# Substitutions in a minibinder against a DUF86 domain-containing protein from Chromatiaceae

Target sequence: MTLRHQVLAEALRALDQAATRLDTSWRGLADLFPLAVEQLANLAPLELERLDALAVRYARCQDLLAPAMRALARAQLEPKADSGFLALHALMEKQGIVTSTADWERQRGLRNAVGHEYPDPSTIVDLLNGIHAETAAVLMIVERLRVAASQCCNRPGDGND

Starting minibinder sequence: MSFLELQQAMAKIMKLFLKLYKAIEEGDESLSEEEAREKLAKIKELADEYGDDKGEEYEELKEYVDEYFAERRARQQ

Here is the predicted structure of the unmutated complex.
């Protein structure tokens, strides 16, 4: 296994753990979504803790996506693997790992909103509804990364596997 | 501005970033330097209006525009 393939495998292992935890929260909270403002005000403390866990797990999974994407590009020997975010985004779209610019930017924007303090309950509800609605698509990006990585690392003549 | 309106604006701005980026990546010879500079200026104006969390992406795109037209001018000599 080459160093680049080892780094990719480690990045994917971390990402897979985060994705599994996110998927658990996502599935476990399906009956609460979509939330309304009045429902948020009446939730039991345990339900509020589960919503917090969903948001934190979404953020963790999101934070691990870009490093895994970059590790993939490096393992693929892409000339722009070490370039900035625009190059990385374009590479991921070219490979079909990211399929919609608008969806991906919204998914990243939801991550950036996690952890901020919002006095308006409708903003909190919008954030949580957005996170829950976008989680399936984010998990699909993780899966596409995993598939692309398996194709990259199984080429004939690579004696380091 | 509401959270959702901000997210829609950021998605639109990112589409403009990537459209110009991809035109350069594809070697679009019909793109004039004047047109590219106008698009770059518009993108910066919009990004500045809605916040500056795209500053690194802007500098990345500007550098790519600079390199592309420097190379294109060199080929014509």
């Amino acid at each position: 296994m080459t160093l680049r393939h080892q780094v990719l495998a480690e990045a994917l292992r971390a990402l897979d753990q985060a994705a599994t935890r996110l998927d658990t929260s996502w599935r476990g909270l399906a009956d609460l979504f979509p939330l309304a403002v009045e429902q948020l005000a009446n939730l039991a403390p345990l339900e509020l803790e589960r919503l917090d866990a969903l948001a934190v797990r979404y953020a963790r999974c999101q934070d691990l996506l870009a490093p895994a994407m970059r590790a993939l590009a490096r393992a693929q020997l892409e000339p722009k693997a070490d370039s900035g975010f625009l190059a990385l985004h374009a590479l991921m779209e070219k490979q079909g790992i990211v399929t919609s610019t608008a969806d991906w930017e919204r998914q990243r924007g939801l991550r950036n909103a996690v952890g901020h303090e919002y006095p308006d309950p409708s903003t909190i509800v919008d954030l949580l509804n957005g996170i829950h609605a976008e989680t399936a698509a984010v998990l699909m990006i993780v899966e596409r990364l995993r598939v692309a990585a398996s194709q990259c690392c199984n080429r004939p003549g690579d004696g380091n596997d | 501005m509401s959270f959702l309106e901000l997210q829609q604006a950021m998605a639109k701005i990112m589409k403009l970033f990537l459209k110009l980026y991809k035109a350069i990546e594809e070697g679009d010879e019909s793109l004039s330097e004047e047109e590219a500079r106008e698009k770059l200026a518009k993108i910066k104006e919009l990004a500045d209006e809605y916040g500056d969390d795209k500053g690194e992406e802007y500098e990345e795109l500007k550098e790519y525009v600079d390199e592309y037209f420097a190379e294109r001018r060199a080929r014509q000599q």

All structures and changes in binding described here were computed, and none was checked by experiment.

## K54N/L61K

K54N/L61K was predicted to impair binding severely, and no reliable complex could be modelled. The binder's loop residue K54 had formed a salt bridge with target E105, while L61, in helix 3, had grazed target L86. Losing an ion pair or placing a charge beside that leucine could each have been costly. The starting sequence remained the working design.

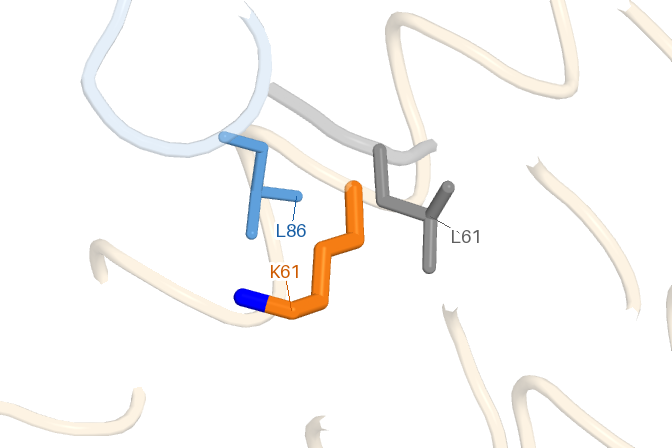
L61K near target L86, overlaid on the earlier pose, with the old side chain gray, the new one orange and target residues blue. Throughout, dashed lines are the polar contacts of just the one model drawn; only those that persist from model to model count as bonds in the text.

## L4K/Y64E

A large predicted loss followed L4K/Y64E, with no dependable pose. In helix 1, L4 had only brushed target D126, whereas Y64, in helix 3, had rested against target K80. Both new charges looked complementary to these neighbours, but that was evidently insufficient.

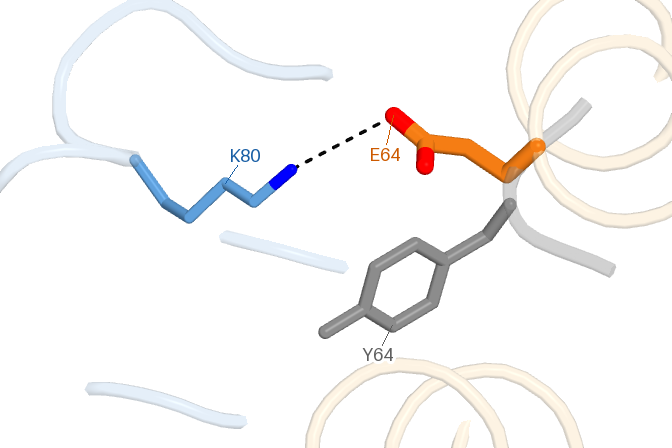
Y64E beside target K80.

## F17Y/E57Q

By the model, F17Y/E57Q was far less likely to bind, and its placement was uncertain. F17, in helix 1, had contacted target L86, and E57, in helix 3, had met target F85 and L86. A hydroxyl added beside this nonpolar patch may have been unfavorable, as may the loss of the acid.

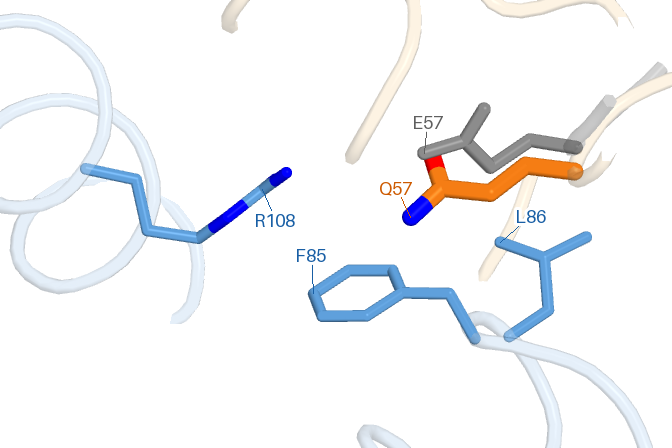
E57Q overlaid on the earlier pose, with target F85, L86 and R108.

## Q8E/A23Q

Q8E/A23Q was expected to enhance affinity and became the working design. Neither helix 1 position had touched the target consistently. E8 now just reached target R106, while Q23 made no lasting contact. Elsewhere, binder F3 gained target D126 and binder K15 lost target A102. Attraction to the arginine was plausible, but so light a contact did not clearly explain the gain.

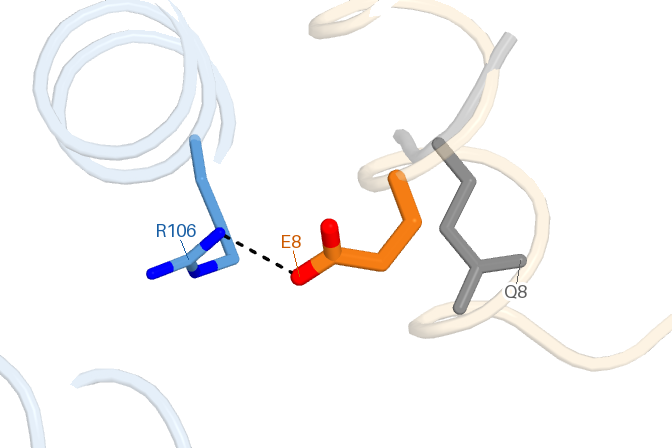
Q8E beside target R106.

## F17Y/Y21L

F17Y/Y21L brought a large predicted loss and left the binding mode unresolved. Y21, in helix 1, had covered target L86, A87 and A90, a surface that leucine might fill less well. However, F17Y had now appeared in two strongly disfavored designs and could also have been responsible.

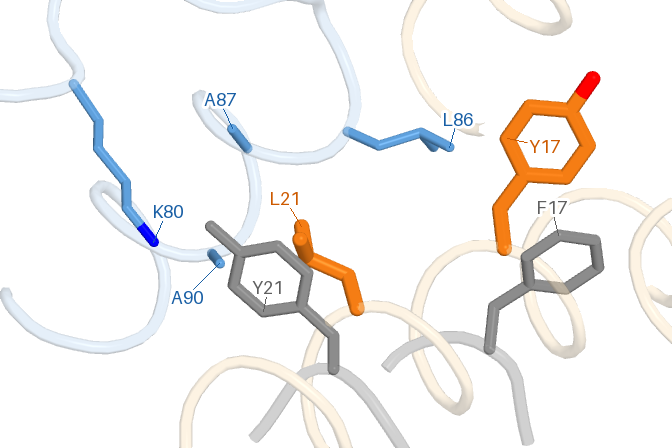
Y21L and F17Y with target K80, L86, A87 and A90.

## A11L/Y64S

The model made A11L/Y64S much less likely to bind. In helix 1, L11 kept alanine's contacts with target A102 and E105, but serine at 64 lost target K80. Binder Q7 also lost target G109, and binder M14 and K15 lost target T101, suggesting that the bulkier leucine displaced the helix. A new salt bridge from binder E25 to K80 did not compensate.

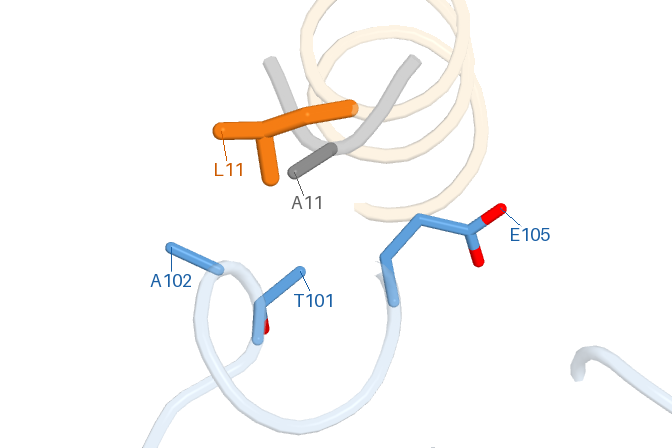
A11L with target T101, A102 and E105.

## S2V/E57L

S2V/E57L was expected to reduce affinity. Position 2, in the N-terminal loop, made no stable contact either way. L57 touched target F85 as well as L86, and binder Y21 gained a hydrogen bond to target K80. However, binder F3 and L4 lost target D126, and binder A11 lost target E105. Extra nonpolar contact apparently did not outweigh these losses or the removal of the charge.

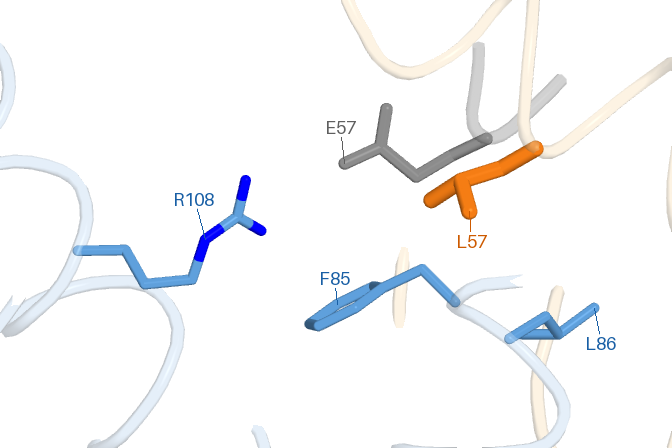
E57L with target F85, L86 and R108.

## K15E/L18M

A predicted gain made K15E/L18M the new working design. In helix 1, E15 retained target T101 and recovered A102, while M18 added target A90 to leucine's contacts with L86, H89 and T101. Binder Y21 and Y64 both gained hydrogen bonds to target K80, and binder L61 settled against L86. The flexible methionine may have fitted this surface better, although its contribution could not be separated from the charge reversal.

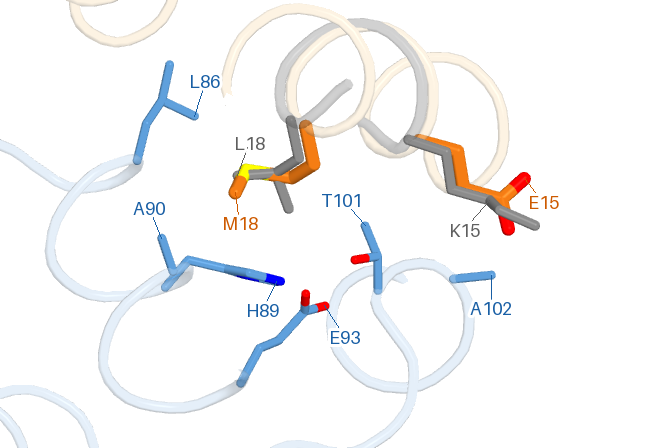
L18M and K15E with target L86, H89, A90, E93, T101 and A102.

## K22L/L61R

K22L/L61R was predicted to impair binding greatly, and no trustworthy pose emerged. Leucine could not preserve the salt bridge from K22, in helix 1, to target E93. Arginine at 61, like the earlier lysine, put a positive charge where leucine had met target L86, possibly disrupting nonpolar packing.

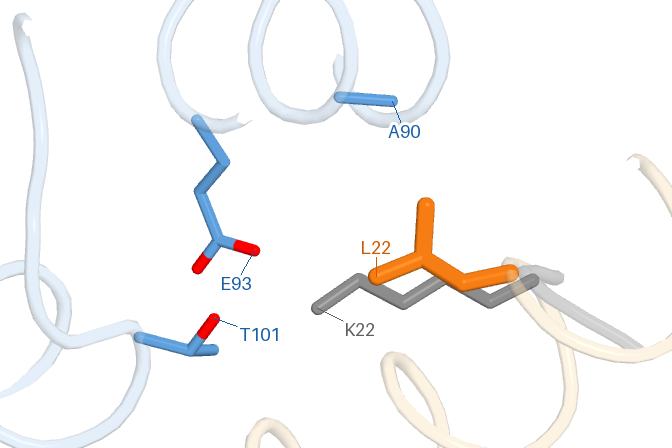
K22L with target A90, E93 and T101.

## L4P/Q7N

L4P/Q7N left predicted affinity essentially unchanged and was not retained. Near the start of helix 1, proline kept the contact with target D126. N7 preserved glutamine's contact with target G109 and added R106, hydrogen-bonding to its backbone. Binder F3 meanwhile lost target T123 and D126, which may have offset the new bond.

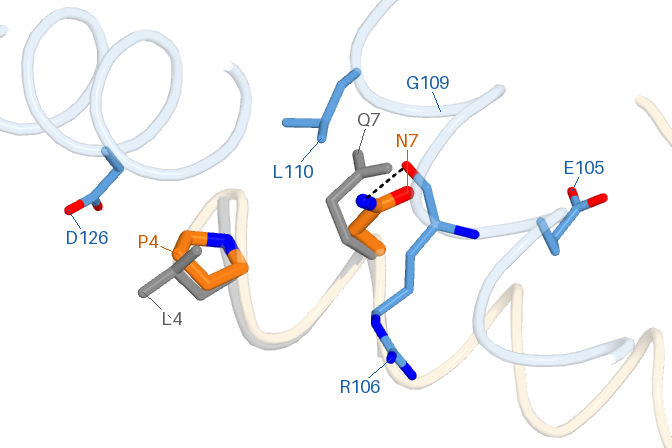
Q7N and L4P with target E105, R106, G109, L110 and D126.

## Y21W/L61R

Y21W/L61R was expected to reduce affinity sharply, and the complex could not be placed with confidence. Tryptophan was bulkier and lacked the tyrosine hydroxyl suited to bonding with target K80. Because L61R again introduced charge beside target L86, the effect of tryptophan itself remained unknown.

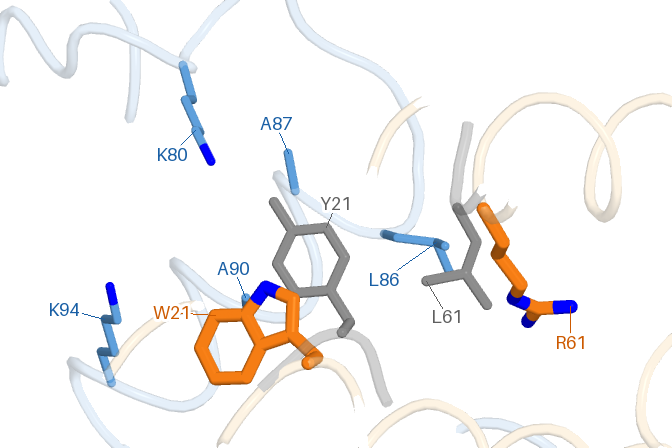
Y21W and L61R overlaid on the earlier pose, with target K80, L86, A87, A90 and K94.

## M14S/E57K

A large loss was predicted for M14S/E57K. M14, in helix 1, had spanned target F85, T101 and E105, whereas serine reached only E105, with a hydrogen bond. K57 kept target F85 and L86 and added a salt bridge to E105. These polar gains probably failed to repay the lost methionine packing, though the charge reversal may itself have been harmful.

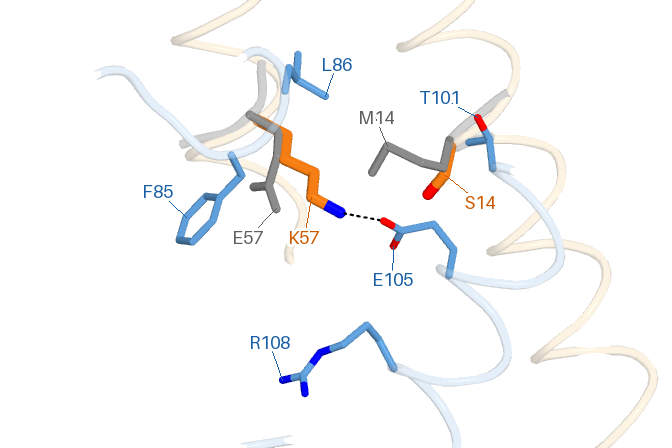
M14S and E57K with target F85, L86, T101, E105 and R108.

## E57M/E60N

With E57M/E60N, the binder was far less likely to bind, by the model, and had no well-defined pose. E60, in helix 3, had hydrogen-bonded to the target backbone at G84, F85, L86 and A87, where a loop entered a helix. A carboxylate suits the exposed backbone amides of such a site, and the shorter, neutral asparagine probably could not replace it. E57M may have added to the loss.

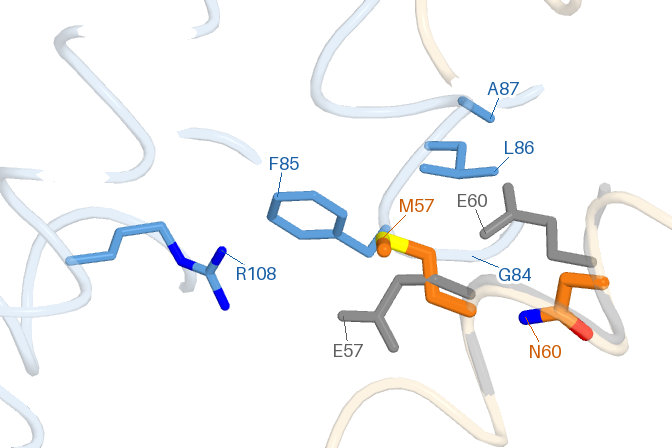
E60N and E57M overlaid on the earlier pose, with target G84, F85, L86, A87 and R108.

## M14R/E15D

M14R/E15D was predicted to impair binding markedly. R14 kept methionine's partners, reached target H89 and formed a salt bridge with target E105. D15 retained target T101 and A102 and hydrogen-bonded to the A102 backbone. These richer contacts did not explain the result, although burying charge beside target F85 may have been costly.

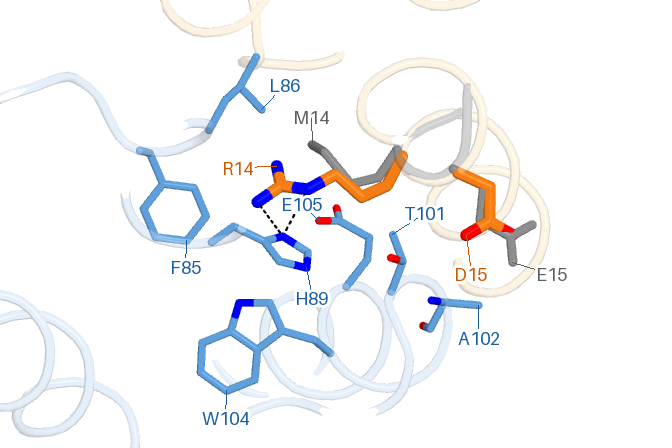
M14R and E15D with target F85, L86, H89, T101, A102, W104 and E105.

## Q7R/E60R

Q7R/E60R produced a large predicted loss, with no credible pose. Q7 had lain against target G109, where arginine might have been crowded. At 60, arginine was a hydrogen-bond donor replacing an acceptor, a poor match for the target's backbone amides.

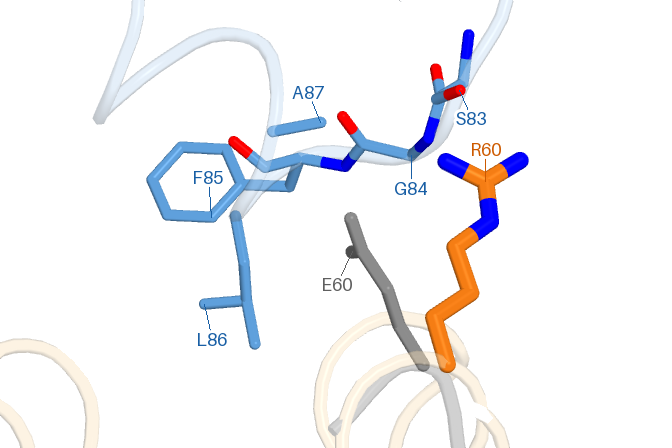
E60R overlaid on the earlier pose, with target S83, G84, F85, L86 and A87.

## E8Q/E49Q

No appreciable change in affinity was predicted for E8Q/E49Q, and the working design was kept. E8 had formed a salt bridge with target R106 in that design, and reverting to glutamine removed it. Position 49, in helix 2, had no persistent target contact with either residue. The bridge therefore appeared dispensable.

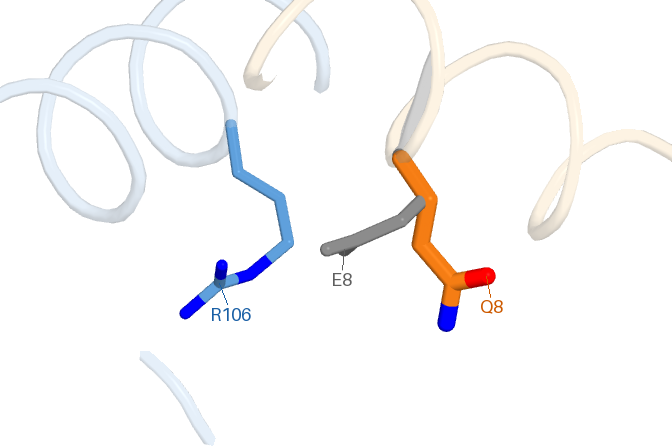
E8Q beside target R106.

## E25V/E60S

E25V/E60S was expected to reduce affinity substantially. In helix 1, valine gave up the salt bridge from E25 to target K94 and only skimmed target K80. S60 lost all the backbone hydrogen bonds and scarcely reached target L86. Binder Y21 also lost its bond to K80, and binder E57 lost target F85. Serine was probably too short and lacked the needed charge, although the broken salt bridge could have contributed.

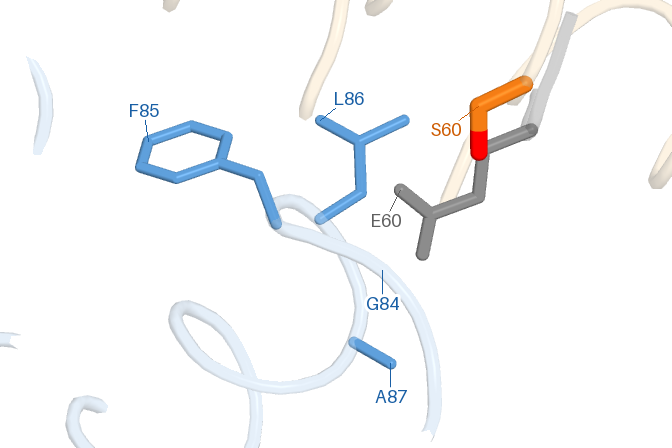
E60S with target G84, F85, L86 and A87.

## Q8E/K15E/L18M/A23Q

The best design combined Q8E/A23Q with K15E/L18M. It had a confidently modelled interface and was predicted to bind far better than the starting minibinder.

Final sequence: MSFLELQEAMAKIMELFMKLYKQIEEGDESLSEEEAREKLAKIKELADEYGDDKGEEYEELKEYVDEYFAERRARQQ

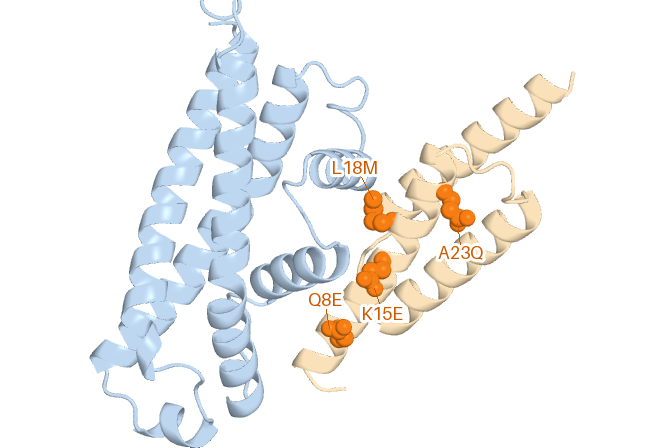
The whole final complex, with the target pale blue, the binder pale orange and side chains that differed from the start as orange spheres.

## What the predictions favored

The predictions favored nonpolar coverage of the target surface around F85 and L86, supplied by binder M14, F17, M18, Y21 and L61. Beside it, glutamate at 60 bonded to the target backbone from G84 to A87, and glutamate was also preferred at 57. Further along helix 1, a small A11 and an acidic E15 faced target A102, while aromatic F3 covered target L110, A113, T123, D126 and L127.

Around this core, the favored design paired binder K22, E25 and K54 with target E93, K94 and E105, respectively, and directed both Y21 and Y64 toward target K80. Positions 4, 7, 8 and 49 tolerated some change.

The predictions argued against replacing E57 or E60, placing positive charge at 14 or 61, adding a hydroxyl at 17, enlarging A11, shrinking M14, or exchanging either interface tyrosine. Because substitutions came in pairs, these individual preferences remained inferences. Added hydrogen bonds and salt bridges did not by themselves secure a predicted gain.